# Substitutions in a minibinder against the RsbRD N-terminal domain

The target is a bacterial RsbT co-antagonist protein RsbRD N-terminal domain-containing protein: MELAELLHESSSQILEGAVEAMERSHLSNYELAGREQVHQRLKALLVLTTRAVKERNLGPMIAYADSIARERYAAGFDLSEVQTAFNVLEEAIWTRIVHTLPPADFGEALGLVSTVLGAGKDALARTYVTLASKARTGSLNLQSLFSGTESGL

The starting design is a 69-residue minibinder: MPPKITREELKMLASVIYSLLKFSGDEERAFRRFFSFLRFYFRNFSDDDYEFTEEEARELFNRLLALIS

Structure prediction before any mutation:
Amino acid sequence: MELAELLHESSSQILEGAVEAMERSHLSNYELAGREQVHQRLKALLVLTTRAVKERNLGPMIAYADSIARERYAAGFDLSEVQTAFNVLEEAIWTRIVHTLPPADFGEALGLVSTVLGAGKDALARTYVTLASKARTGSLNLQSLFSGTESGL
Amino acid sequence: MPPKITREELKMLASVIYSLLKFSGDEERAFRRFFSFLRFYFRNFSDDDYEFTEEEARELFNRLLALIS
Repeated sequence: MELAELLHESSSQILEGAVEAMERSHLSNYELAGREQVHQRLKALLVLTTRAVKERNLGPMIAYADSIARERYAAGFDLSEVQTAFNVLEEAIWTRIVHTLPPADFGEALGLVSTVLGAGKDALARTYVTLASKARTGSLNLQSLFSGTESGL
Repeated sequence: MPPKITREELKMLASVIYSLLKFSGDEERAFRRFFSFLRFYFRNFSDDDYEFTEEEARELFNRLLALIS
């Protein structure tokens, strides 16, 4: 069975497992969003993961992760809270891989899934660092001012 | 005490390391993904419910990497 077919055929099982794992994580901002919104976001991630695996193209996942990162940063979410959705989805997919595929096929399947969701998590982190750096850069001009003051001491 | 890893599990883990290196292009990234999967697998699909330390995972990663190089 091809990985893209596994993801498509097991999508309900994967989503149910990932939603349950999100609920067990007790993330306050995700609990306020509600189960339905959590389900829709995990479904969007699964659709993008399935597309990336089928097309061998990381672009849509990276773009989505950048967009979500900007929205969540503005809303005050911690980076780890945003990454939790990616992690619980990945483990739900790992569960289906281990239950469904022969062990000889685990390497290729895990490599593809980890690459796609890893690229998404990397894009989240880069955008968070970029946004935090912009706030910090605005306050760093004081260092150049003070450098000239301390050279005579 | 680390669990006894079966011969079939070692073959599977070596295959996982090979694929993660191929897809990651960076050994440290491949190790981080391997470590996450190793802990997941032995928590959920091993009789021992063993939690690998990072040092144990690196030793296993390096040993299996040498075998597939």

The binder lays two helices against a largely helical site. Its first helix meets the target around Gly107, Glu108 and Gly111, while its second covers a hydrophobic patch at Trp94 and Val98 and reaches Asp122. All structures and binding outcomes here are computed, not measured. Each trial substitutes binder residues in the parent, the best design so far, and is compared with it.

## Trial 1: lysine in place of Phe40

What lysine at 40 does to predicted binding is weaken it greatly. Phe40, on the second helix, rests against target Glu91 and Trp94, whereas the variant cannot be placed reliably. Lysine could in principle pair with Glu91, but the ring's broad surface probably matters more.

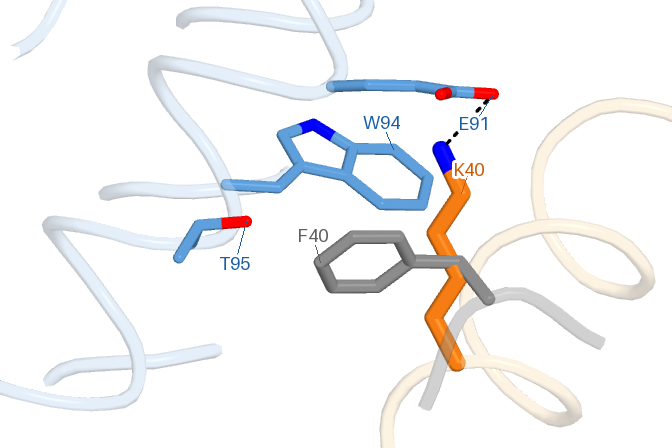
Lysine (new, orange) in place of Phe40 (old, gray), with target Glu91, Trp94 and Thr95 (blue). Each close-up shows one of several predicted models, with close polar atoms joined by dashes; the text goes by what most predictions agree on, which may be fewer bonds.

## Trial 2: glycine in place of Ser36, tyrosine in place of Phe37

The predicted outcome of this pair is a large loss of binding. In the parent, Ser36 grazes target Trp94, and Phe37 lies against Trp94, Val98 and Leu110. No dependable complex emerges for the variant. Glycine may loosen the helix, or tyrosine's hydroxyl may suit the nonpolar patch poorly.

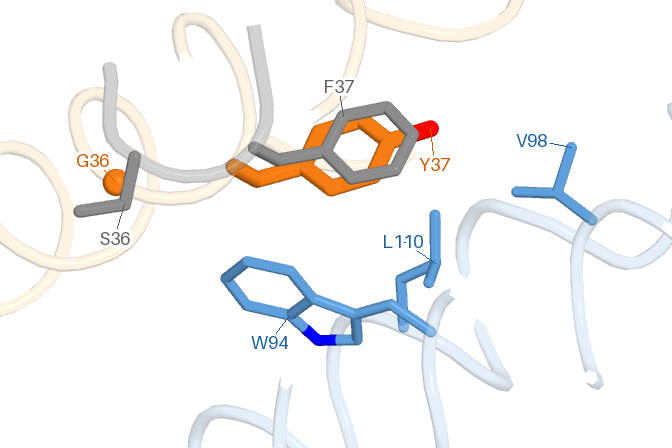
Glycine and tyrosine in place of Ser36 and Phe37, with target Trp94, Val98 and Leu110.

## Trial 3: glutamate in place of Phe23

Introduced into the binder, glutamate at 23 gives a computed affinity that is severely compromised. Phe23, on the first helix, covers target Glu108, Gly111 and Leu112. The variant's placement is uncertain, but losing the ring and bringing negative charge near Glu108 are both plausible costs.

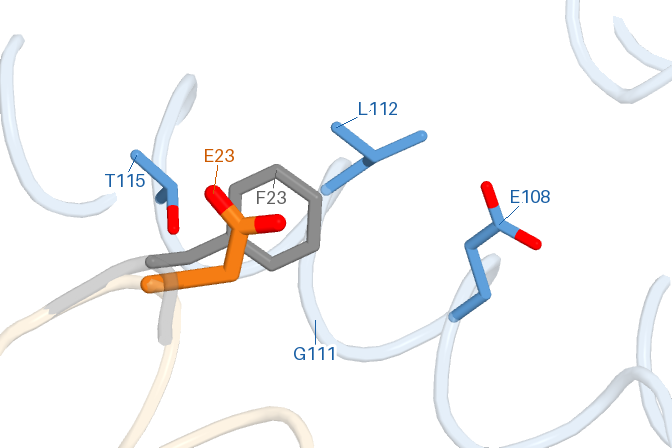
Glutamate in place of Phe23, with target Glu108, Gly111 and Leu112.

## Trial 4: isoleucine in place of Phe23

Isoleucine at 23 brings a probable impairment, predicted to be large. The ring's contacts with target Glu108, Gly111 and Leu112 give way to no settled binding geometry. Hydrophobicity alone seems insufficient here, and a flat ring may fit better than a branched chain.

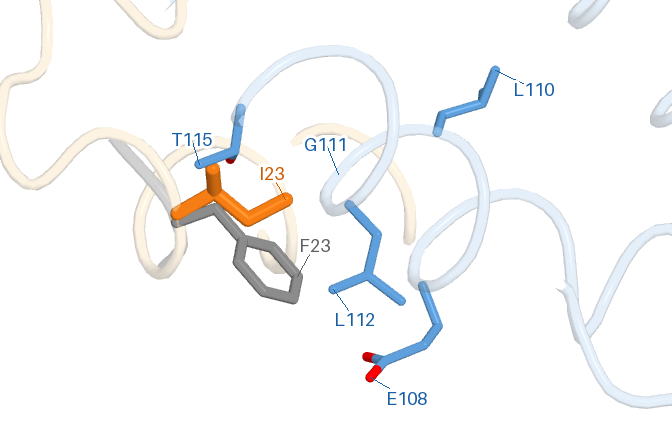
Isoleucine in place of Phe23, overlaid on the parent's pose, with target Glu108, Gly111 and Leu112.

## Trial 5: threonine in place of Val16

Predicted affinity with threonine at 16 stands below the parent's. Val16, on the first helix, sits against target Leu110, while threonine only brushes Gly107 and Leu110. Binder Phe23 loses target Glu108, although binder Arg43 gains a salt bridge to Glu91. Since threonine resembles valine in shape, its polarity is the likely cost.

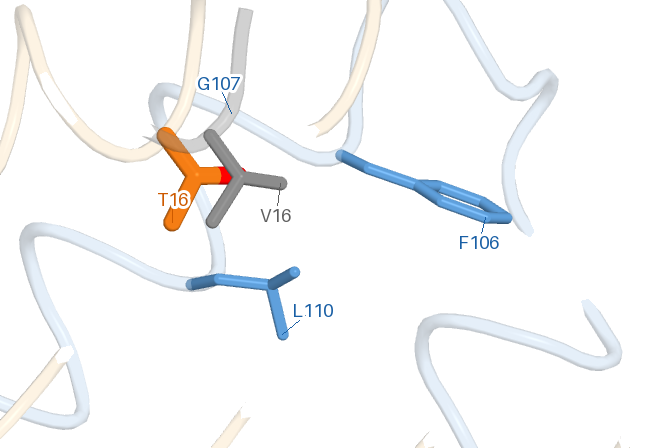
Threonine in place of Val16, with target Phe106, Gly107 and Leu110.

## Trial 6: tyrosine in place of Phe37, valine in place of Phe40

Against the target, this pair makes for a far worse predicted binder. Both original rings touch target Trp94, and the variant has no trustworthy placement. An added hydroxyl at 37 or reduced surface at 40 could be responsible.

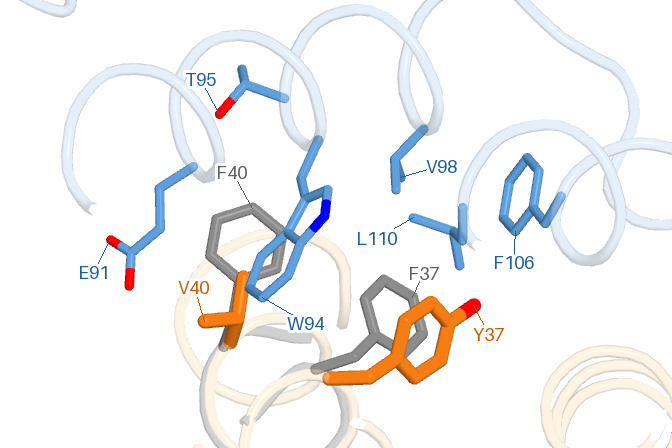
Tyrosine and valine in place of Phe37 and Phe40, overlaid on the parent's pose, with target Glu91, Trp94 and Leu110.

## Trial 7: leucine in place of Tyr41, tryptophan in place of Phe45

What these second-helix substitutions do to modelled binding is weaken it. Tyr41 meets target Val98, which leucine scarcely reaches. Phe45 meets target Thr95, Val98 and His99, while tryptophan finds no lasting contact. Binder Phe23 also loses target Glu108. Thinner packing around Val98 may explain the decline.

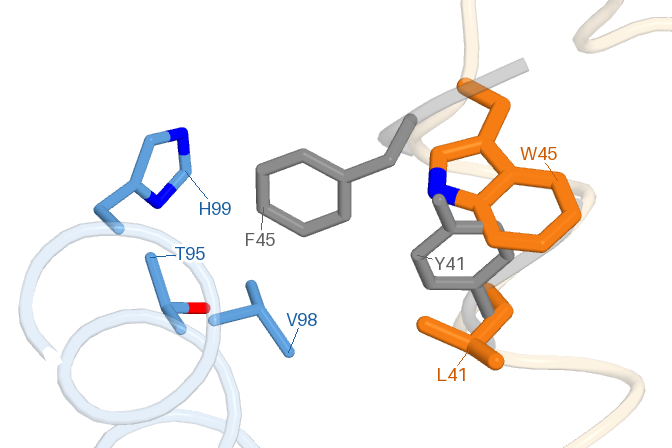
Leucine and tryptophan in place of Tyr41 and Phe45, with target Thr95, Val98 and His99.

## Trial 8: glycine in place of Arg33

The computed outcome of glycine at 33 is a large loss of binding. Arg33 lies along target Ser114, and without it the binder cannot be positioned with confidence. Glycine removes the side chain and may also destabilize the second helix.

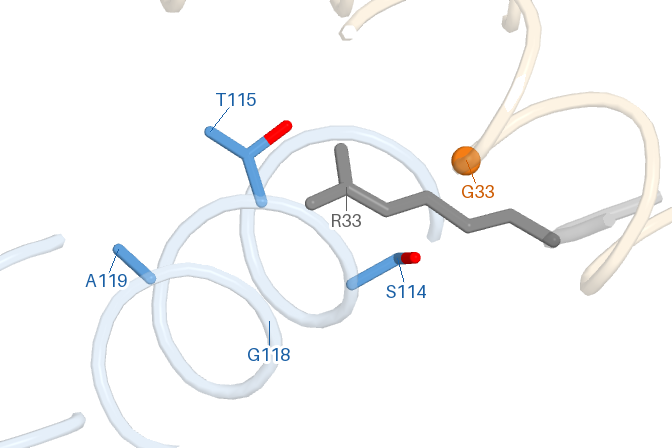
Glycine in place of Arg33, with target Ser114, Thr115 and Gly118.

## Trial 9: tryptophan in place of Phe40

Introduced into the binder, tryptophan at 40 gives an improved predicted affinity. It keeps phenylalanine's contacts with target Glu91 and Trp94 and adds Thr95 and Val98, while binder Phe45 gives up Thr95. The larger ring apparently covers this helical face more fully. The substitution is carried forward.

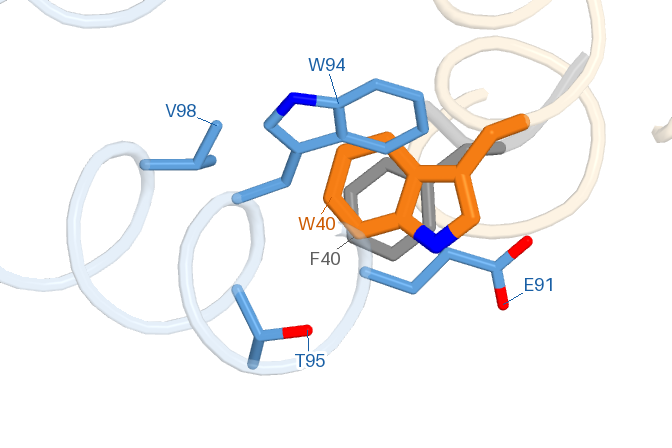
Tryptophan in place of Phe40, with target Glu91, Trp94, Thr95 and Val98.

## Trial 10: isoleucine in place of Phe37

Isoleucine at 37 brings a probable improvement in modelled binding. It retains target Trp94 and Leu110 and adds Ser114. Binder Ser19 now rests against target Glu108 and trades a hydrogen bond to the backbone of Gly107 for one to that of Leu112, while binder Phe23 leaves target Gly111. The smaller side chain may let both helices settle differently. Ile37 joins the parent.

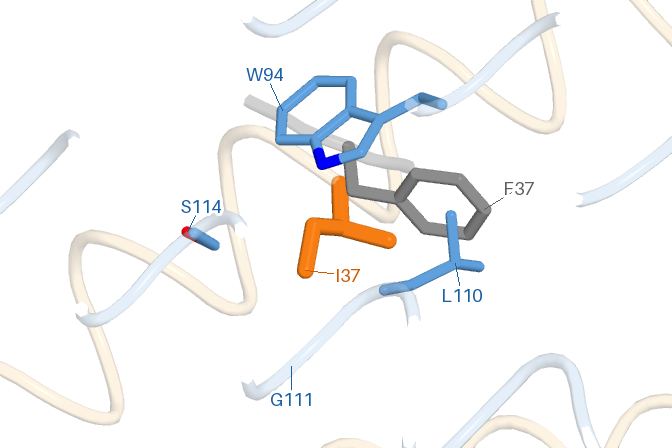
Isoleucine in place of Phe37, with target Trp94, Leu110 and Ser114.

## Trial 11: tyrosine in place of Leu20

Expected affinity with tyrosine at 20 stands far below the parent's. Leu20, on the first helix, sits over target Gly111, and the variant yields no reliable complex. Glycine lets a neighbouring helix approach closely, perhaps leaving too little room for a rigid ring.

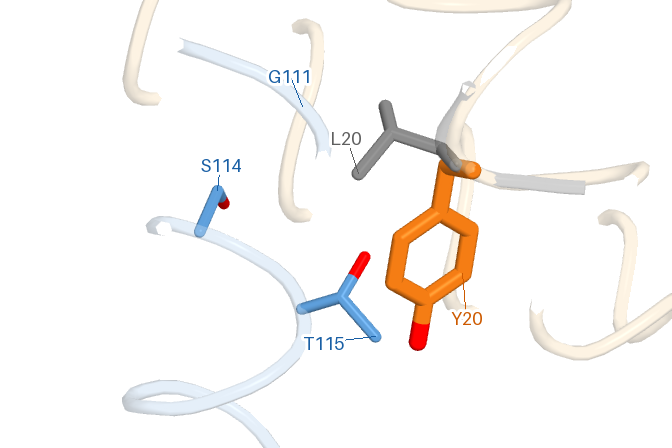
Tyrosine in place of Leu20, with target Gly111, Ser114 and Thr115.

## Trial 12: histidine in place of Phe23, isoleucine in place of Phe45

Against the target, this pair makes for a better predicted binder. His23 keeps target Leu112 and Thr115, drops Arg56 and hydrogen-bonds to Glu108. That glutamate also gains a hydrogen bond from binder Ser19 and a salt bridge with binder Lys22. Ile45 keeps target Val98 but loses His99. The polar network is a plausible cause, though neither substitution is tested alone. Both are carried forward.

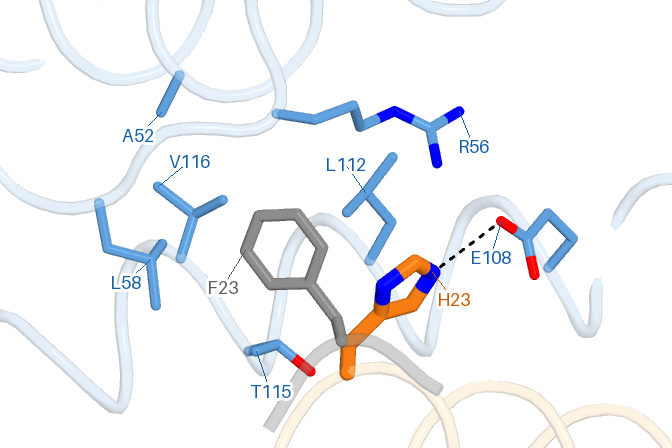
Histidine in place of Phe23, with target Arg56, Glu108, Leu112 and Thr115.

## Trial 13: proline in place of Ser36

What proline at 36 does to predicted binding is leave it about as is. Either residue only skims target Trp94. Binder Arg29 loses its salt bridge to target Asp122 but also escapes the like charge of Arg126, effects that may cancel. The parent keeps Ser36.

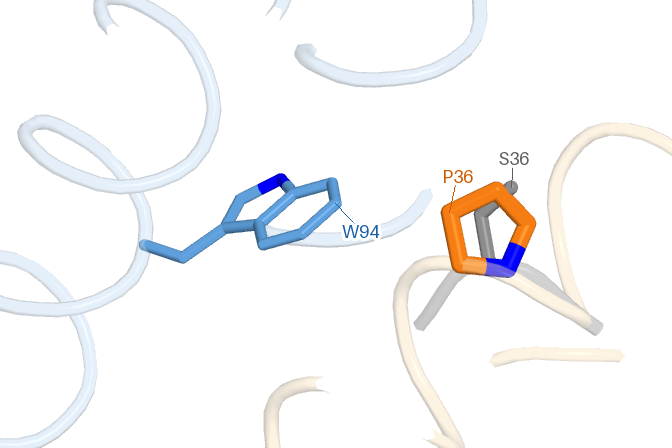
Proline in place of Ser36, with target Trp94.

## Trial 14: phenylalanine in place of Ser15, aspartate in place of Ile45

The modelled outcome of this pair is a large loss of binding. Ser15, on the first helix, lightly touches target Gly107 and Glu108, and Ile45 rests on target Val98. The variant's placement is unresolved. Bulk at 15 or charge beside the valine could each be harmful.

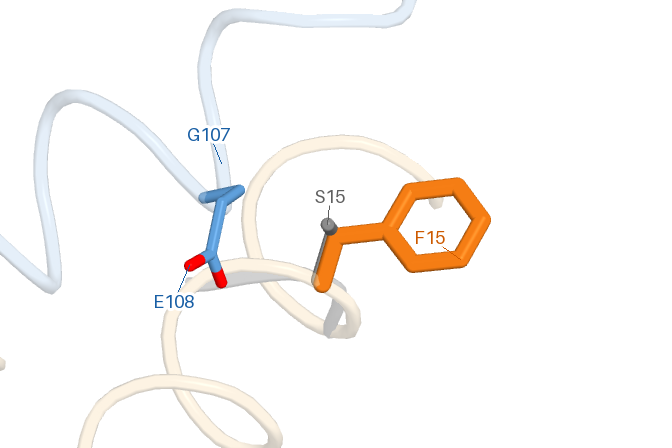
Phenylalanine in place of Ser15, overlaid on the parent's pose, with target Gly107 and Glu108.

## Trial 15: proline in place of Ser15

Introduced into the binder, proline at 15 gives a severely compromised predicted affinity. Serine grazes target Gly107 and Glu108, and proline only Gly107. That small difference does not explain the result; proline may distort the first helix.

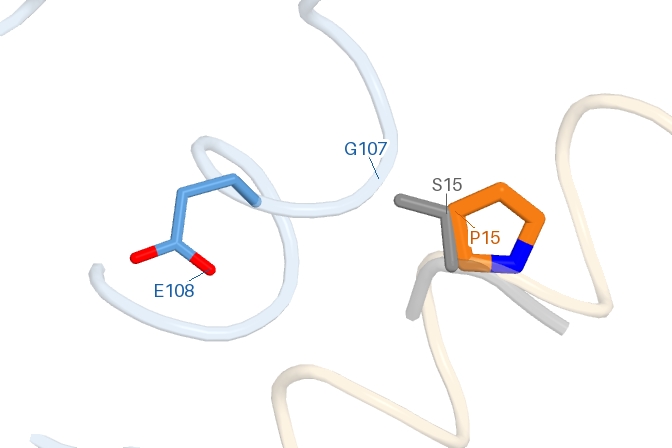
Proline in place of Ser15, with target Gly107 and Glu108.

## Trial 16: phenylalanine in place of His23, serine in place of Arg33

This pair brings a probable impairment of computed binding. Phe23 regains target Arg56, but target Glu108 loses its side-chain bonds to binder positions 19, 22 and 23. Ser33 hydrogen-bonds to target Ser114, replacing arginine's packing along Ser114, Thr115 and Gly118 and its salt bridge to Asp122. Either loss could matter.

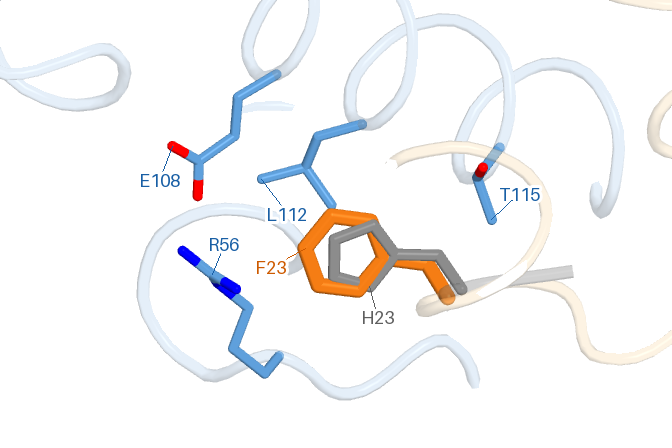
Phenylalanine in place of His23, with target Arg56, Glu108, Leu112 and Thr115.

## Trial 17: proline in place of Ile37

Predicted affinity with proline at 37 stands far below the parent's. Proline keeps target Trp94 but loses Leu110 and Ser114. Binder Arg33 slips off target Ser114 and Thr115, though binder Ser19 gains Gly111. Lost packing and a disturbed helix probably both contribute.

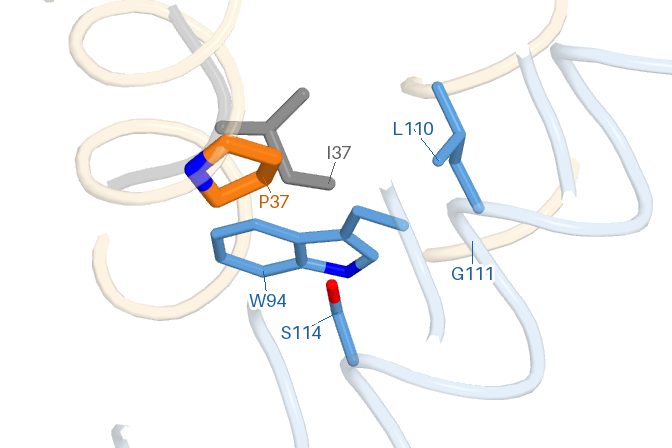
Proline in place of Ile37, with target Trp94, Leu110 and Ser114.

## Trial 18: phenylalanine in place of Leu20

Against the target, phenylalanine at 20 makes for a far worse predicted binder. It keeps target Gly111 and adds Ser114, but binder Ser19 loses its packing and hydrogen bonds with target Glu108. As with tyrosine, the ring may wedge the first helix away.

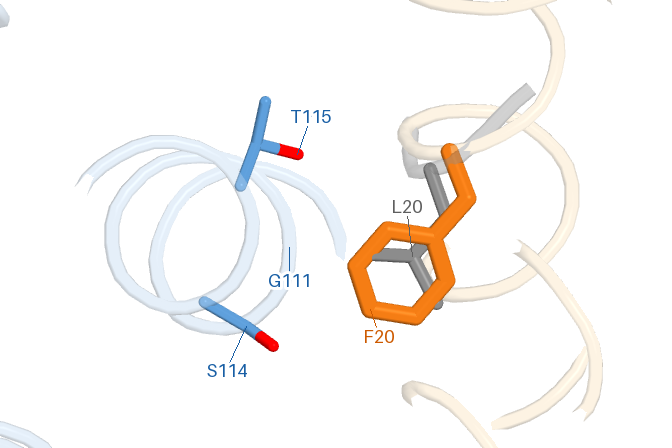
Phenylalanine in place of Leu20, with target Gly111, Ser114 and Thr115.

## Trial 19: alanine in place of both Val16 and Leu20

What these alanines do to expected binding is weaken it. Ala16 keeps target Gly107 but loses Leu110, and Ala20 merely brushes Gly111 and Thr115. Binder Ser15 and Ser19 gain contacts nearby, yet target Glu108 loses its side-chain bonds to binder Ser19, Lys22 and His23. The smaller residues may let the helix shift out of alignment.

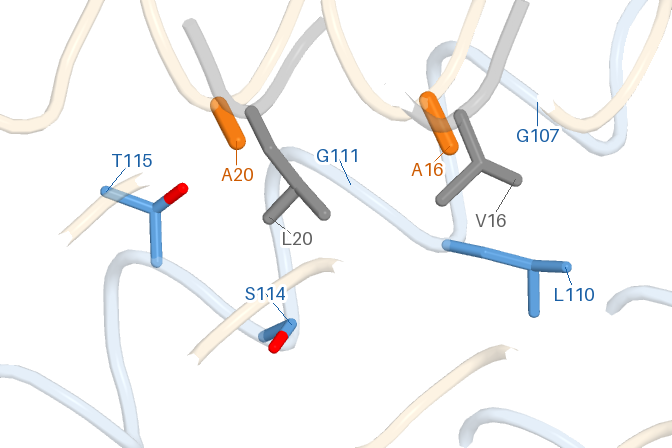
Alanines in place of Val16 and Leu20, with target Gly107, Leu110 and Gly111.

## The final design

The best design comes from trial 12 and is predicted to bind far better than the start. It carries His23, Ile37, Trp40 and Ile45: MPPKITREELKMLASVIYSLLKHSGDEERAFRRFFSILRWYFRNISDDDYEFTEEEARELFNRLLALIS

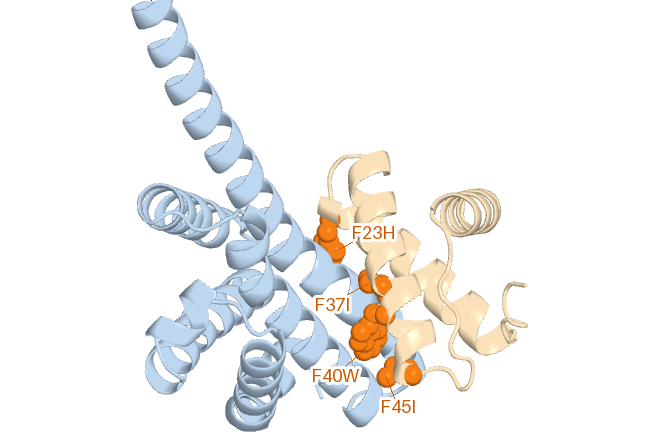
The final complex, with the target pale blue, the binder pale orange and side chains that differ from the start as orange spheres.

## What this target wants

On the binder's second helix, the predictions favor a broad aromatic at 40, with tryptophan spanning target Glu91, Trp94, Thr95 and Val98, and a compact hydrophobe at 37, with isoleucine meeting Trp94, Leu110 and Ser114. They also favor keeping arginine at 33, which reaches target Asp122, and, less certainly, a moderately sized hydrophobe at 45 beside target Val98.

On the first helix, they favor valine at 16 and leucine at 20, aliphatic side chains that fit over target Gly107, Leu110 and Gly111. Binder Ser19, Lys22 and His23 supply polar partners for target Glu108, with histidine preserving a flat ring.

The predictions argue against aromatics at 20, threonine at 16, glutamate or isoleucine at 23, glycine at 33, lysine at 40 and proline at 15 or 37, although proline is tolerated at 36.